The starting design was a nanobody that lay across a helix of its target, the bacterial UPF0235 protein EDR02_08970, and reached over to the target's N-terminal segment. All structures and binding effects described here came from computation, not measurement.

Target sequence: MRAILSDHPDGAVIEILCQPGAVRNELVGVHSDALKIRLSAPPERGRANRMLCGYVAEVLGVSRGDVRVQSGTRSRRKRLLVVAKSAKDVLVKVADALHRQA

Starting nanobody: QVQLVESGGGLVQAGGSLRLACIASGRTDLIQAVAWFRQAPGKEREFVAAIGWRSGTTYYGESVKGRFTISRDNAKNTVYLQMNRLKPEDTAVYFCAAMIINVEDISDESVYYFWGQGTQVTVSS

Here is the predicted structure of the unmutated complex.
Amino acid sequence: MRAILSDHPDGAVIEILCQPGAVRNELVGVHSDALKIRLSAPPERGRANRMLCGYVAEVLGVSRGDVRVQSGTRSRRKRLLVVAKSAKDVLVKVADALHRQA
Amino acid sequence: QVQLVESGGGLVQAGGSLRLACIASGRTDLIQAVAWFRQAPGKEREFVAAIGWRSGTTYYGESVKGRFTISRDNAKNTVYLQMNRLKPEDTAVYFCAAMIINVEDISDESVYYFWGQGTQVTVSS
């Protein structure tokens, strides 16, 4: 199993498994070596990607511009760059959000 | 963050016993599991044992099953590894590690982001 978070020179990279077309945005948990996220956006890639980055920025308490699709723009499995945060910082925020969401 | 400090390592004769402790501090409310890994010189890090933080469910690597016992004292935020019938091949640096997001493969070191500095265990013949 590969780590869902890794350090990057510009911040941290998170592996995402995206499920668009949901009732609401929510973190699901780790599935298939990625953080699974449900999104309320239609499955159109541009809209889902913008909503994903916005939602992740909200979860992490960072600005929307600090979360960017690094790869997988046309895929449900994506890598997001979180600027200027360590993998450990991101992991703690995700864990905290999962804990509170339950 | 989560901080982990190991203790209890040392030199012991083959057949002897040691008890390692891993004391957790910081955001221990997020811990899902604690594991022990070990690394002998020139070898890859090997999964030894893990325990679910709340469930108490235990997991053991094949090379230590029946000889080692992992346990927890959540009031002290401490996980113990009781190592019995030690063999020279158990000689290694032992690390404790914490997982804060649940995953299915508890034995994979890549799912543990918080690590102690390690404690040396040396088993002489």

Residues are numbered sequentially along each chain, not by an antibody scheme. The binder's CDR3 supplied most of the interface. Its Ile100, Ile101 and Phe114 rested on the target helix between Lys88 and Leu98, its Val103 on target Val30, and its Asp108 on target Met1, while its Tyr113 bridged the helix and the N-terminal segment. From CDR1, Arg27 formed a salt bridge with target Asp96, and Leu30 lay against target Ala95 and His99. Framework Gln1 hydrogen-bonded to target Asp89. Each mutant was made from, and compared with, the best design so far, called the parent.

Checked in silico, Leu30Ser looked like a downgrade. The CDR1 leucine had covered target Ala95 and His99, whereas serine found no lasting partner, and the binder took up a different pose. A small polar side chain probably could not replace the nonpolar cover on this end of the helix.

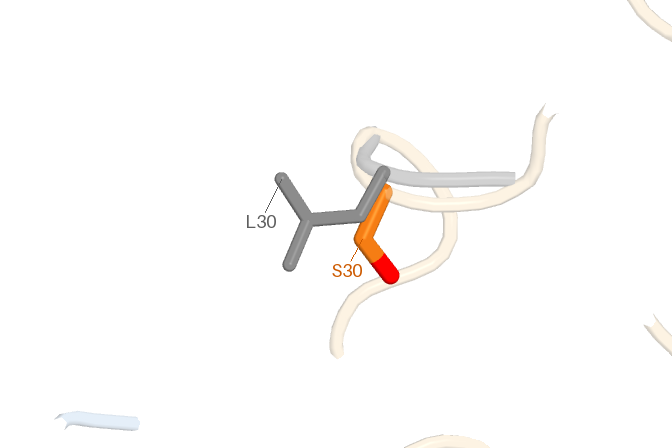
Leu30Ser, with the old binder overlaid on the new pose, the old side chain gray and the new one orange; target residues, blue in these close-ups, are too distant to appear. In every panel, a dashed line is a polar contact in that particular model; some don't hold up in repeat predictions, and the text doesn't count them.

Under Ile100Asp/Tyr113Asn, predicted affinity moved downward. In CDR3, Ile100 had touched target Leu91, Val92 and Ala95, and Tyr113 had lain against Leu5 and Leu91 while hydrogen-bonding to the backbone of Ile4 and Leu5. The binder repositioned, with Asp100 forming a salt bridge to target Arg50 and Asn113 grazing the same residue. The new ion pair apparently did not repay the lost hydrophobic contacts, though the cost could not be divided between the swaps.

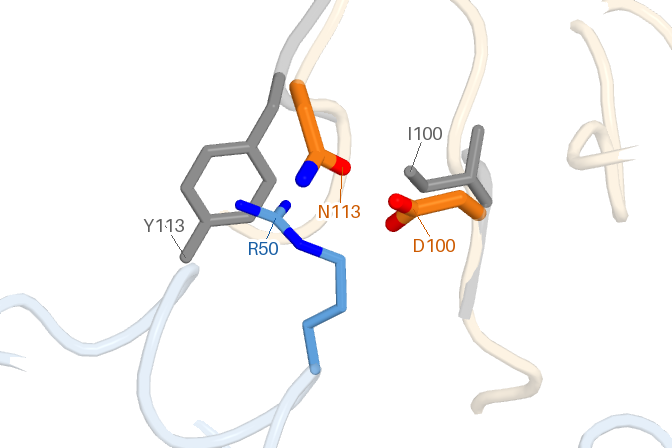
Ile100Asp/Tyr113Asn with target Arg50, the old binder overlaid on the new pose.

Carrying Tyr113Glu, the binder was predicted to attach far less firmly. Glutamate still touched target Leu91 and made a backbone hydrogen bond with Lys88, and binder Leu30 gained contact with target Asp96, but the ties to Ile4 and Leu5 were gone. Tyrosine offers both a broad ring and a hydrogen-bonding hydroxyl, and a flexible, charged side chain seemed a poor substitute beside two leucines.

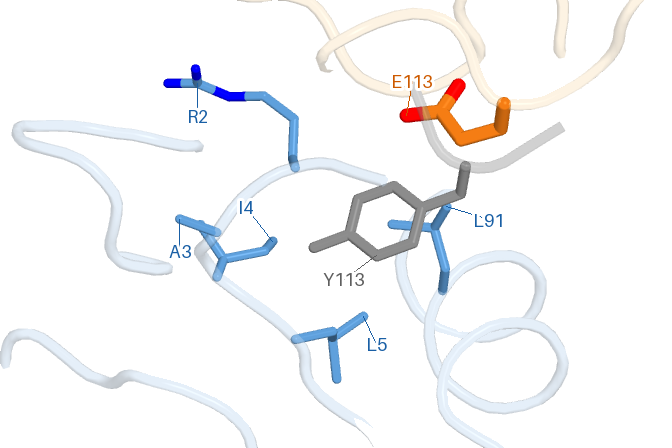
Tyr113Glu with target Arg2, Ala3, Ile4, Leu5 and Leu91.

In the model, Leu30Ile/Tyr113Asn came out as a downgrade. The pose changed, leaving Ile30 away from target Ala95 and His99 and only brushing Val28. Asn113 settled on target Ala95 without the tyrosine's hydrogen bonds. With both positions altered, this mutant did not show whether isoleucine alone would have been tolerated.

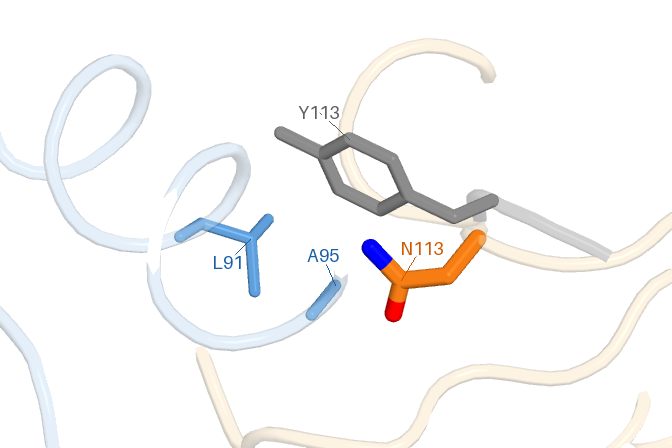
Tyr113Asn with target Leu91 and Ala95, the old binder overlaid on the new pose.

With Arg27Leu/Tyr113Asn, computed affinity fell sharply. The CDR1 salt bridge to target Asp96 disappeared, and in the altered pose Leu27 met the target's C-terminal Ala102. Asn113 made only glancing contact with target Leu91 and Ala95. The binder had given up attachments in two loops at once, which may explain the size of the loss.

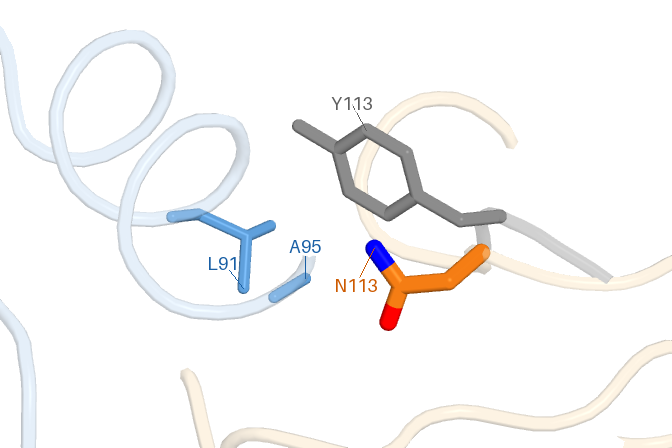
Tyr113Asn with target Leu91 and Ala95, the old binder superposed on the new pose.

Bearing Gly52Val, the binder was expected to hold about as firmly as the parent. Neither glycine nor valine at this CDR2 position kept up a contact with the target, so the added bulk presumably had nothing there to grip or obstruct.

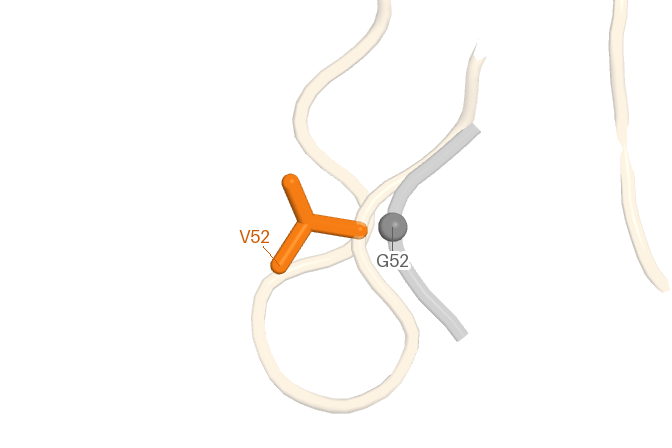
Gly52Val, with no target residue near enough to draw.

Gly52Ser, tested in silico, looked like a wash. Serine also stayed clear of the target. The indifference to both a polar and a nonpolar swap suggested that this position lay outside the binding surface.

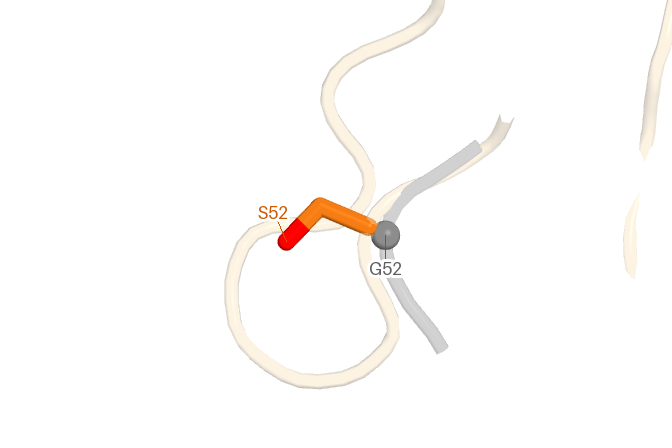
Gly52Ser, with no target residue within drawing range.

Under Arg27Trp, modelled affinity declined. Tryptophan could not reproduce the arginine's salt bridge with target Asp96 and found no stable contact of its own, and the pose shifted. Size was evidently no replacement for a positive charge facing an acid.

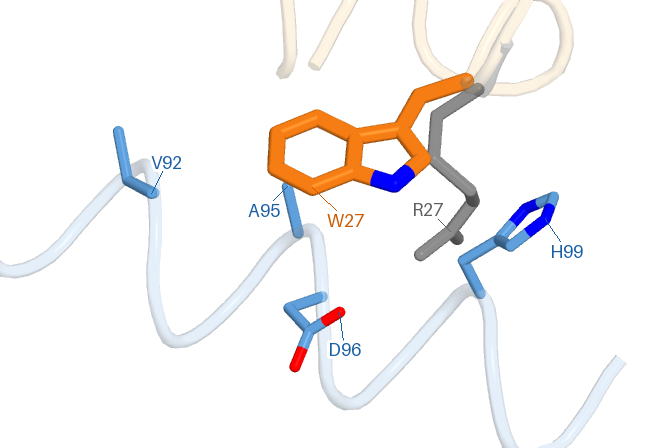
Arg27Trp with target Val92, Ala95, Asp96 and His99, the old binder overlaid on the new pose.

Carrying Val103Met, the binder was predicted to attach more firmly. The CDR3 valine had reached only target Val30, while methionine kept that contact and extended to Ile4. Its long, flexible side chain probably joined the two hydrophobic residues into one covered patch. Binder Glu104 came close to target Asp33, a pairing of like charges that did not cancel the gain. This mutant became the parent.

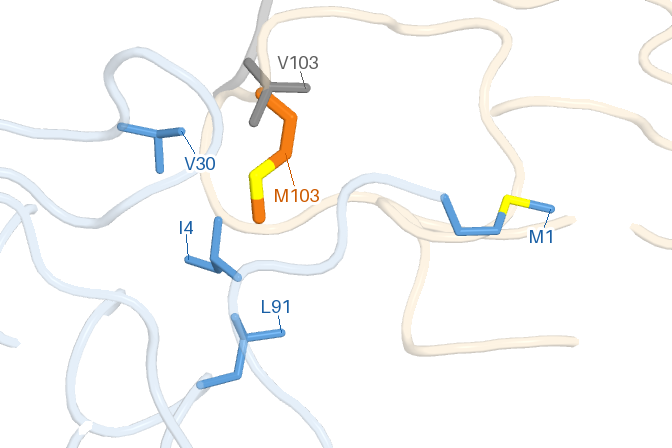
Val103Met with target Met1, Ile4, Val30 and Leu91.

By computation, Arg27Leu was a downgrade. As in the earlier double mutant, the salt bridge to target Asp96 was lost, the pose changed and the leucine ended up against target Ala102. This time Tyr113 was intact, so removing the arginine was enough to do harm.

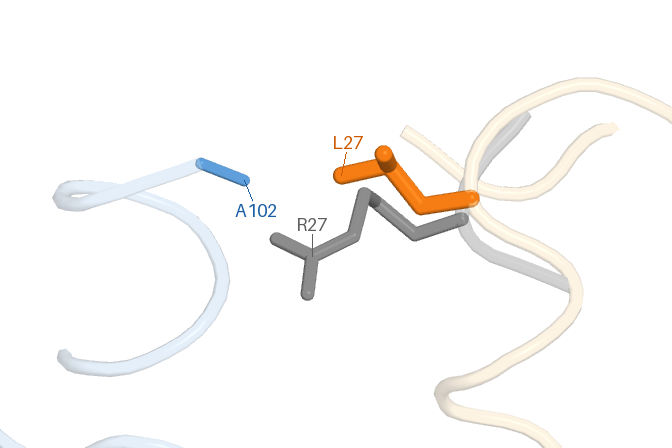
Arg27Leu with target Ala102, the old binder overlaid on the new pose.

Under Ser110Ala, predicted affinity hardly moved. This CDR3 serine had rested against target Met1, and alanine only skimmed Arg2 and Ala3. The hydroxyl appeared dispensable at this edge of the interface.

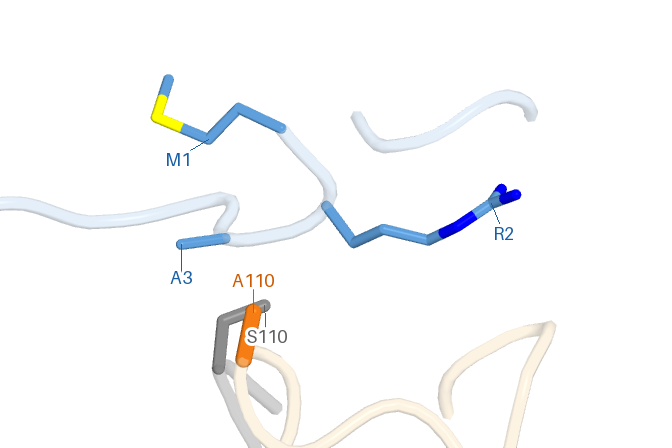
Ser110Ala with target Met1, Arg2 and Ala3.

With Asn102Val, the modelled binder held about as firmly as before. Asparagine and valine alike made only faint contact with target Val30. Although it sat between two interface residues in CDR3, this side chain seemed too little engaged for its polarity to matter.

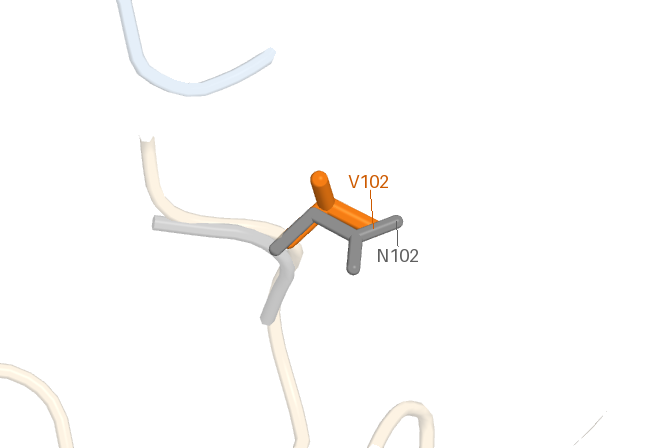
Asn102Val, with no target residue close enough to show.

Checked in silico, Ile100Leu/Ile101Val looked like an upgrade. Leu100 touched target Leu91, Val92 and Ala95 more lightly than isoleucine had. Val101 kept Leu91, Ala95 and Leu98 but no longer reached Val94, while binder Leu30 gained contact with target Asp96. These mostly lighter contacts did not explain the gain, although CDR3 may have seated more comfortably on the helix. Both swaps passed into the new parent.

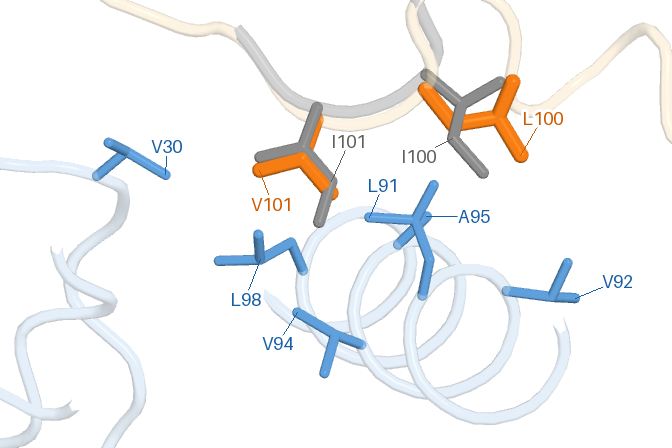
Ile100Leu/Ile101Val with target Val30, Leu91, Val92, Val94, Ala95 and Leu98.

Under Ser110Leu, computed affinity stayed roughly level. In this parent, the serine hydrogen-bonded to the backbone of target Ala3. Leucine exchanged that bond for contact with Arg2, and binder Val111 picked up target Met1. As with alanine, the target's N-terminus seemed able to accommodate a different arrangement at little cost.

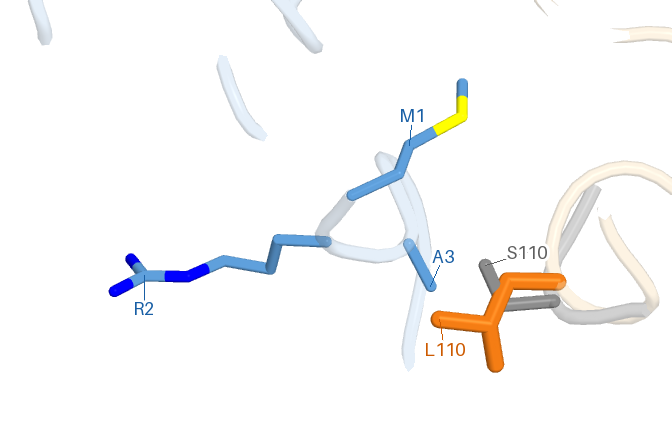
Ser110Leu with target Met1, Arg2 and Ala3.

Carrying Ser55Gly, the binder was predicted to attach with much the same firmness. Neither residue engaged the target in any sustained way, further suggesting that CDR2 contributed little directly to this interface.

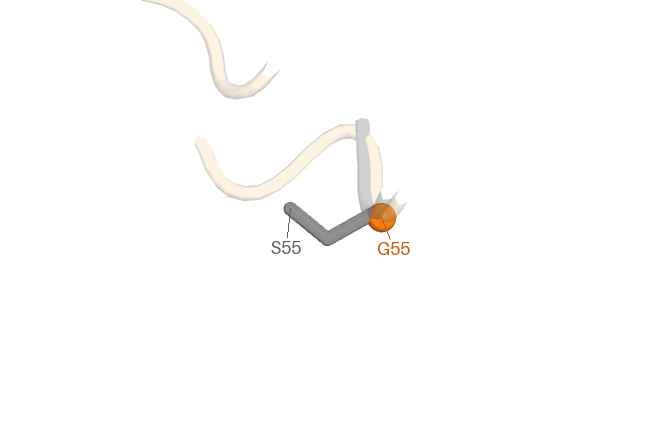
Ser55Gly, with no target residue near enough to appear.

The calculation made Val111Asp a downgrade. The CDR3 valine had lain against target Arg2, but aspartate scarcely met it and formed no salt bridge, despite the opposite charges. Binder Glu104 gained a hydrogen bond to the backbone of target Asp33, which was not enough to compensate. Valine probably suited the nonpolar stem of the arginine better than a short, strongly hydrated acid did.

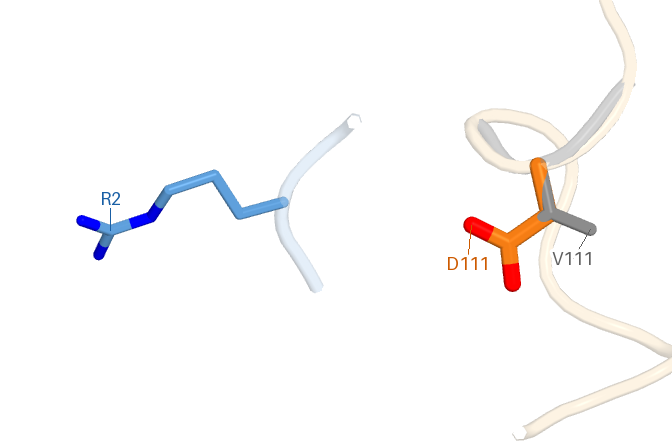
Val111Asp with target Arg2.

Under Met103Leu, predicted affinity dropped steeply. Methionine had spanned target Ile4 and Val30, and leucine held on to neither. Since valine had also been inferior here, hydrophobicity alone seemed insufficient. The site apparently called for the reach and flexibility of an unbranched chain.

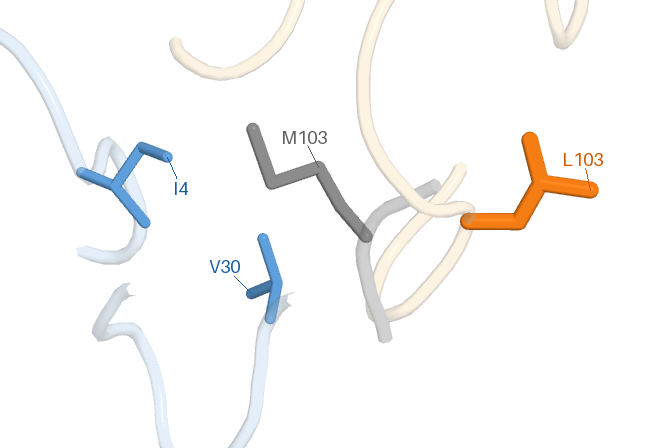
Met103Leu with target Ile4 and Val30.

Carrying Asp108Ser, the binder was expected to attach more firmly. In the parent, this CDR3 aspartate had formed a salt bridge with target Arg2. Serine gave that up and lay against Met1, while binder Ser110 gained close contact with target Ala3 and binder Val111 with Met1. An exposed salt bridge can be worth little in water, and releasing this one may have let the loop fit more closely around the N-terminus. This mutant became the parent.

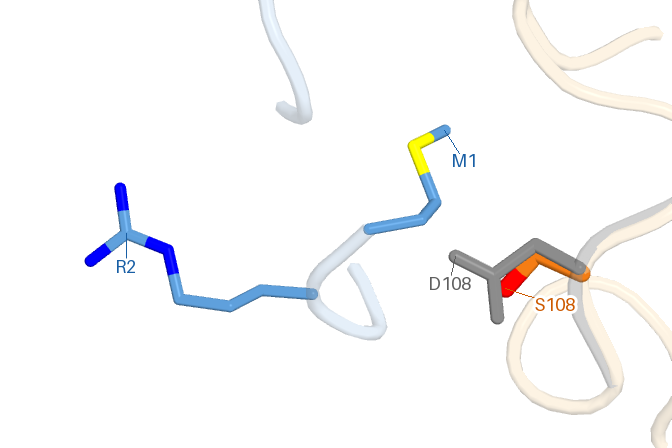
Asp108Ser with target Met1 and Arg2.

In silico, Val101Ile looked like a wash. Restoring isoleucine recovered target Val94 alongside Leu91, Ala95 and Leu98, and binder Leu100 settled against Leu91, all without a clear predicted benefit. Either side chain seemed adequate here. That hinted that Leu100 had driven the earlier paired gain, although Ile100Leu was never tested alone. The parent kept its valine.

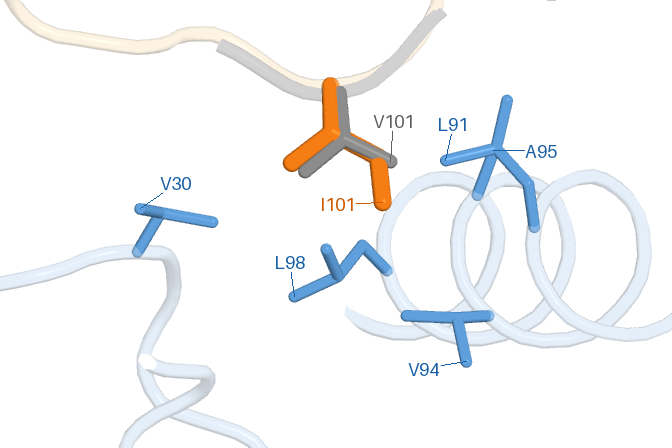
Val101Ile with target Val30, Leu91, Val94, Ala95 and Leu98.

The best design overall carried Ile100Leu/Ile101Val/Val103Met/Asp108Ser, all in CDR3. It was predicted to bind far better than the starting nanobody, and its interface was modelled with confidence.

Final nanobody: QVQLVESGGGLVQAGGSLRLACIASGRTDLIQAVAWFRQAPGKEREFVAAIGWRSGTTYYGESVKGRFTISRDNAKNTVYLQMNRLKPEDTAVYFCAAMLVNMEDISSESVYYFWGQGTQVTVSS

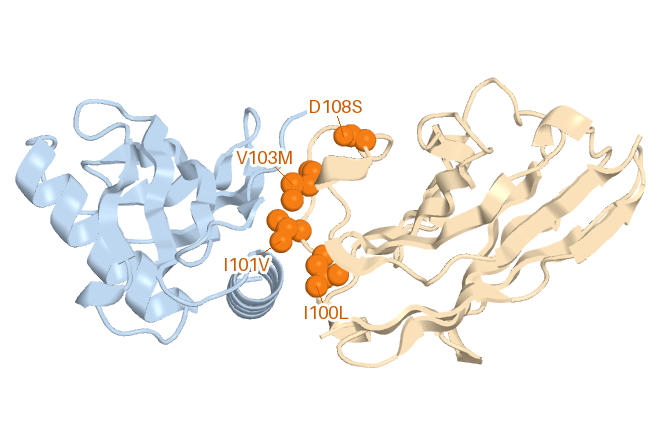
The final complex, with the target pale blue, the binder pale orange and the side chains that differ from the start as orange spheres.

The predictions favored a binder that covered the target's hydrophobic helix face and tied it to the neighboring strands. On the helix, that meant an aliphatic pair at binder positions 100 and 101, with leucine followed by valine or isoleucine, the latter position lying against target Leu91, Ala95 and Leu98. Binder Phe114, never varied, covered Lys88, Leu91 and Val92. Toward the strands, the preferred residues were tyrosine at 113, lying on target Leu5 and Leu91 and hydrogen-bonding to the Leu5 backbone, and methionine at 103, reaching Met1, Ile4 and Val30. CDR1 appeared to steady the pose through a positive Arg27 opposite target Asp96 and a nonpolar Leu30 over Ala95 and His99. Around the target's N-terminus, the models preferred a small neutral serine at 108 and valine at 111.

The swaps to avoid, on these predictions, were those that removed the charge at binder position 27, put serine at 30, replaced the tyrosine at 113 or put a shorter, branched residue at 103. Acids at 108 and 111 fared worse than the neutral residues tried there, even with target Arg2 nearby. Binder positions 52, 55, 102 and 110 tolerated the swaps made at them and offered no clear predicted gain.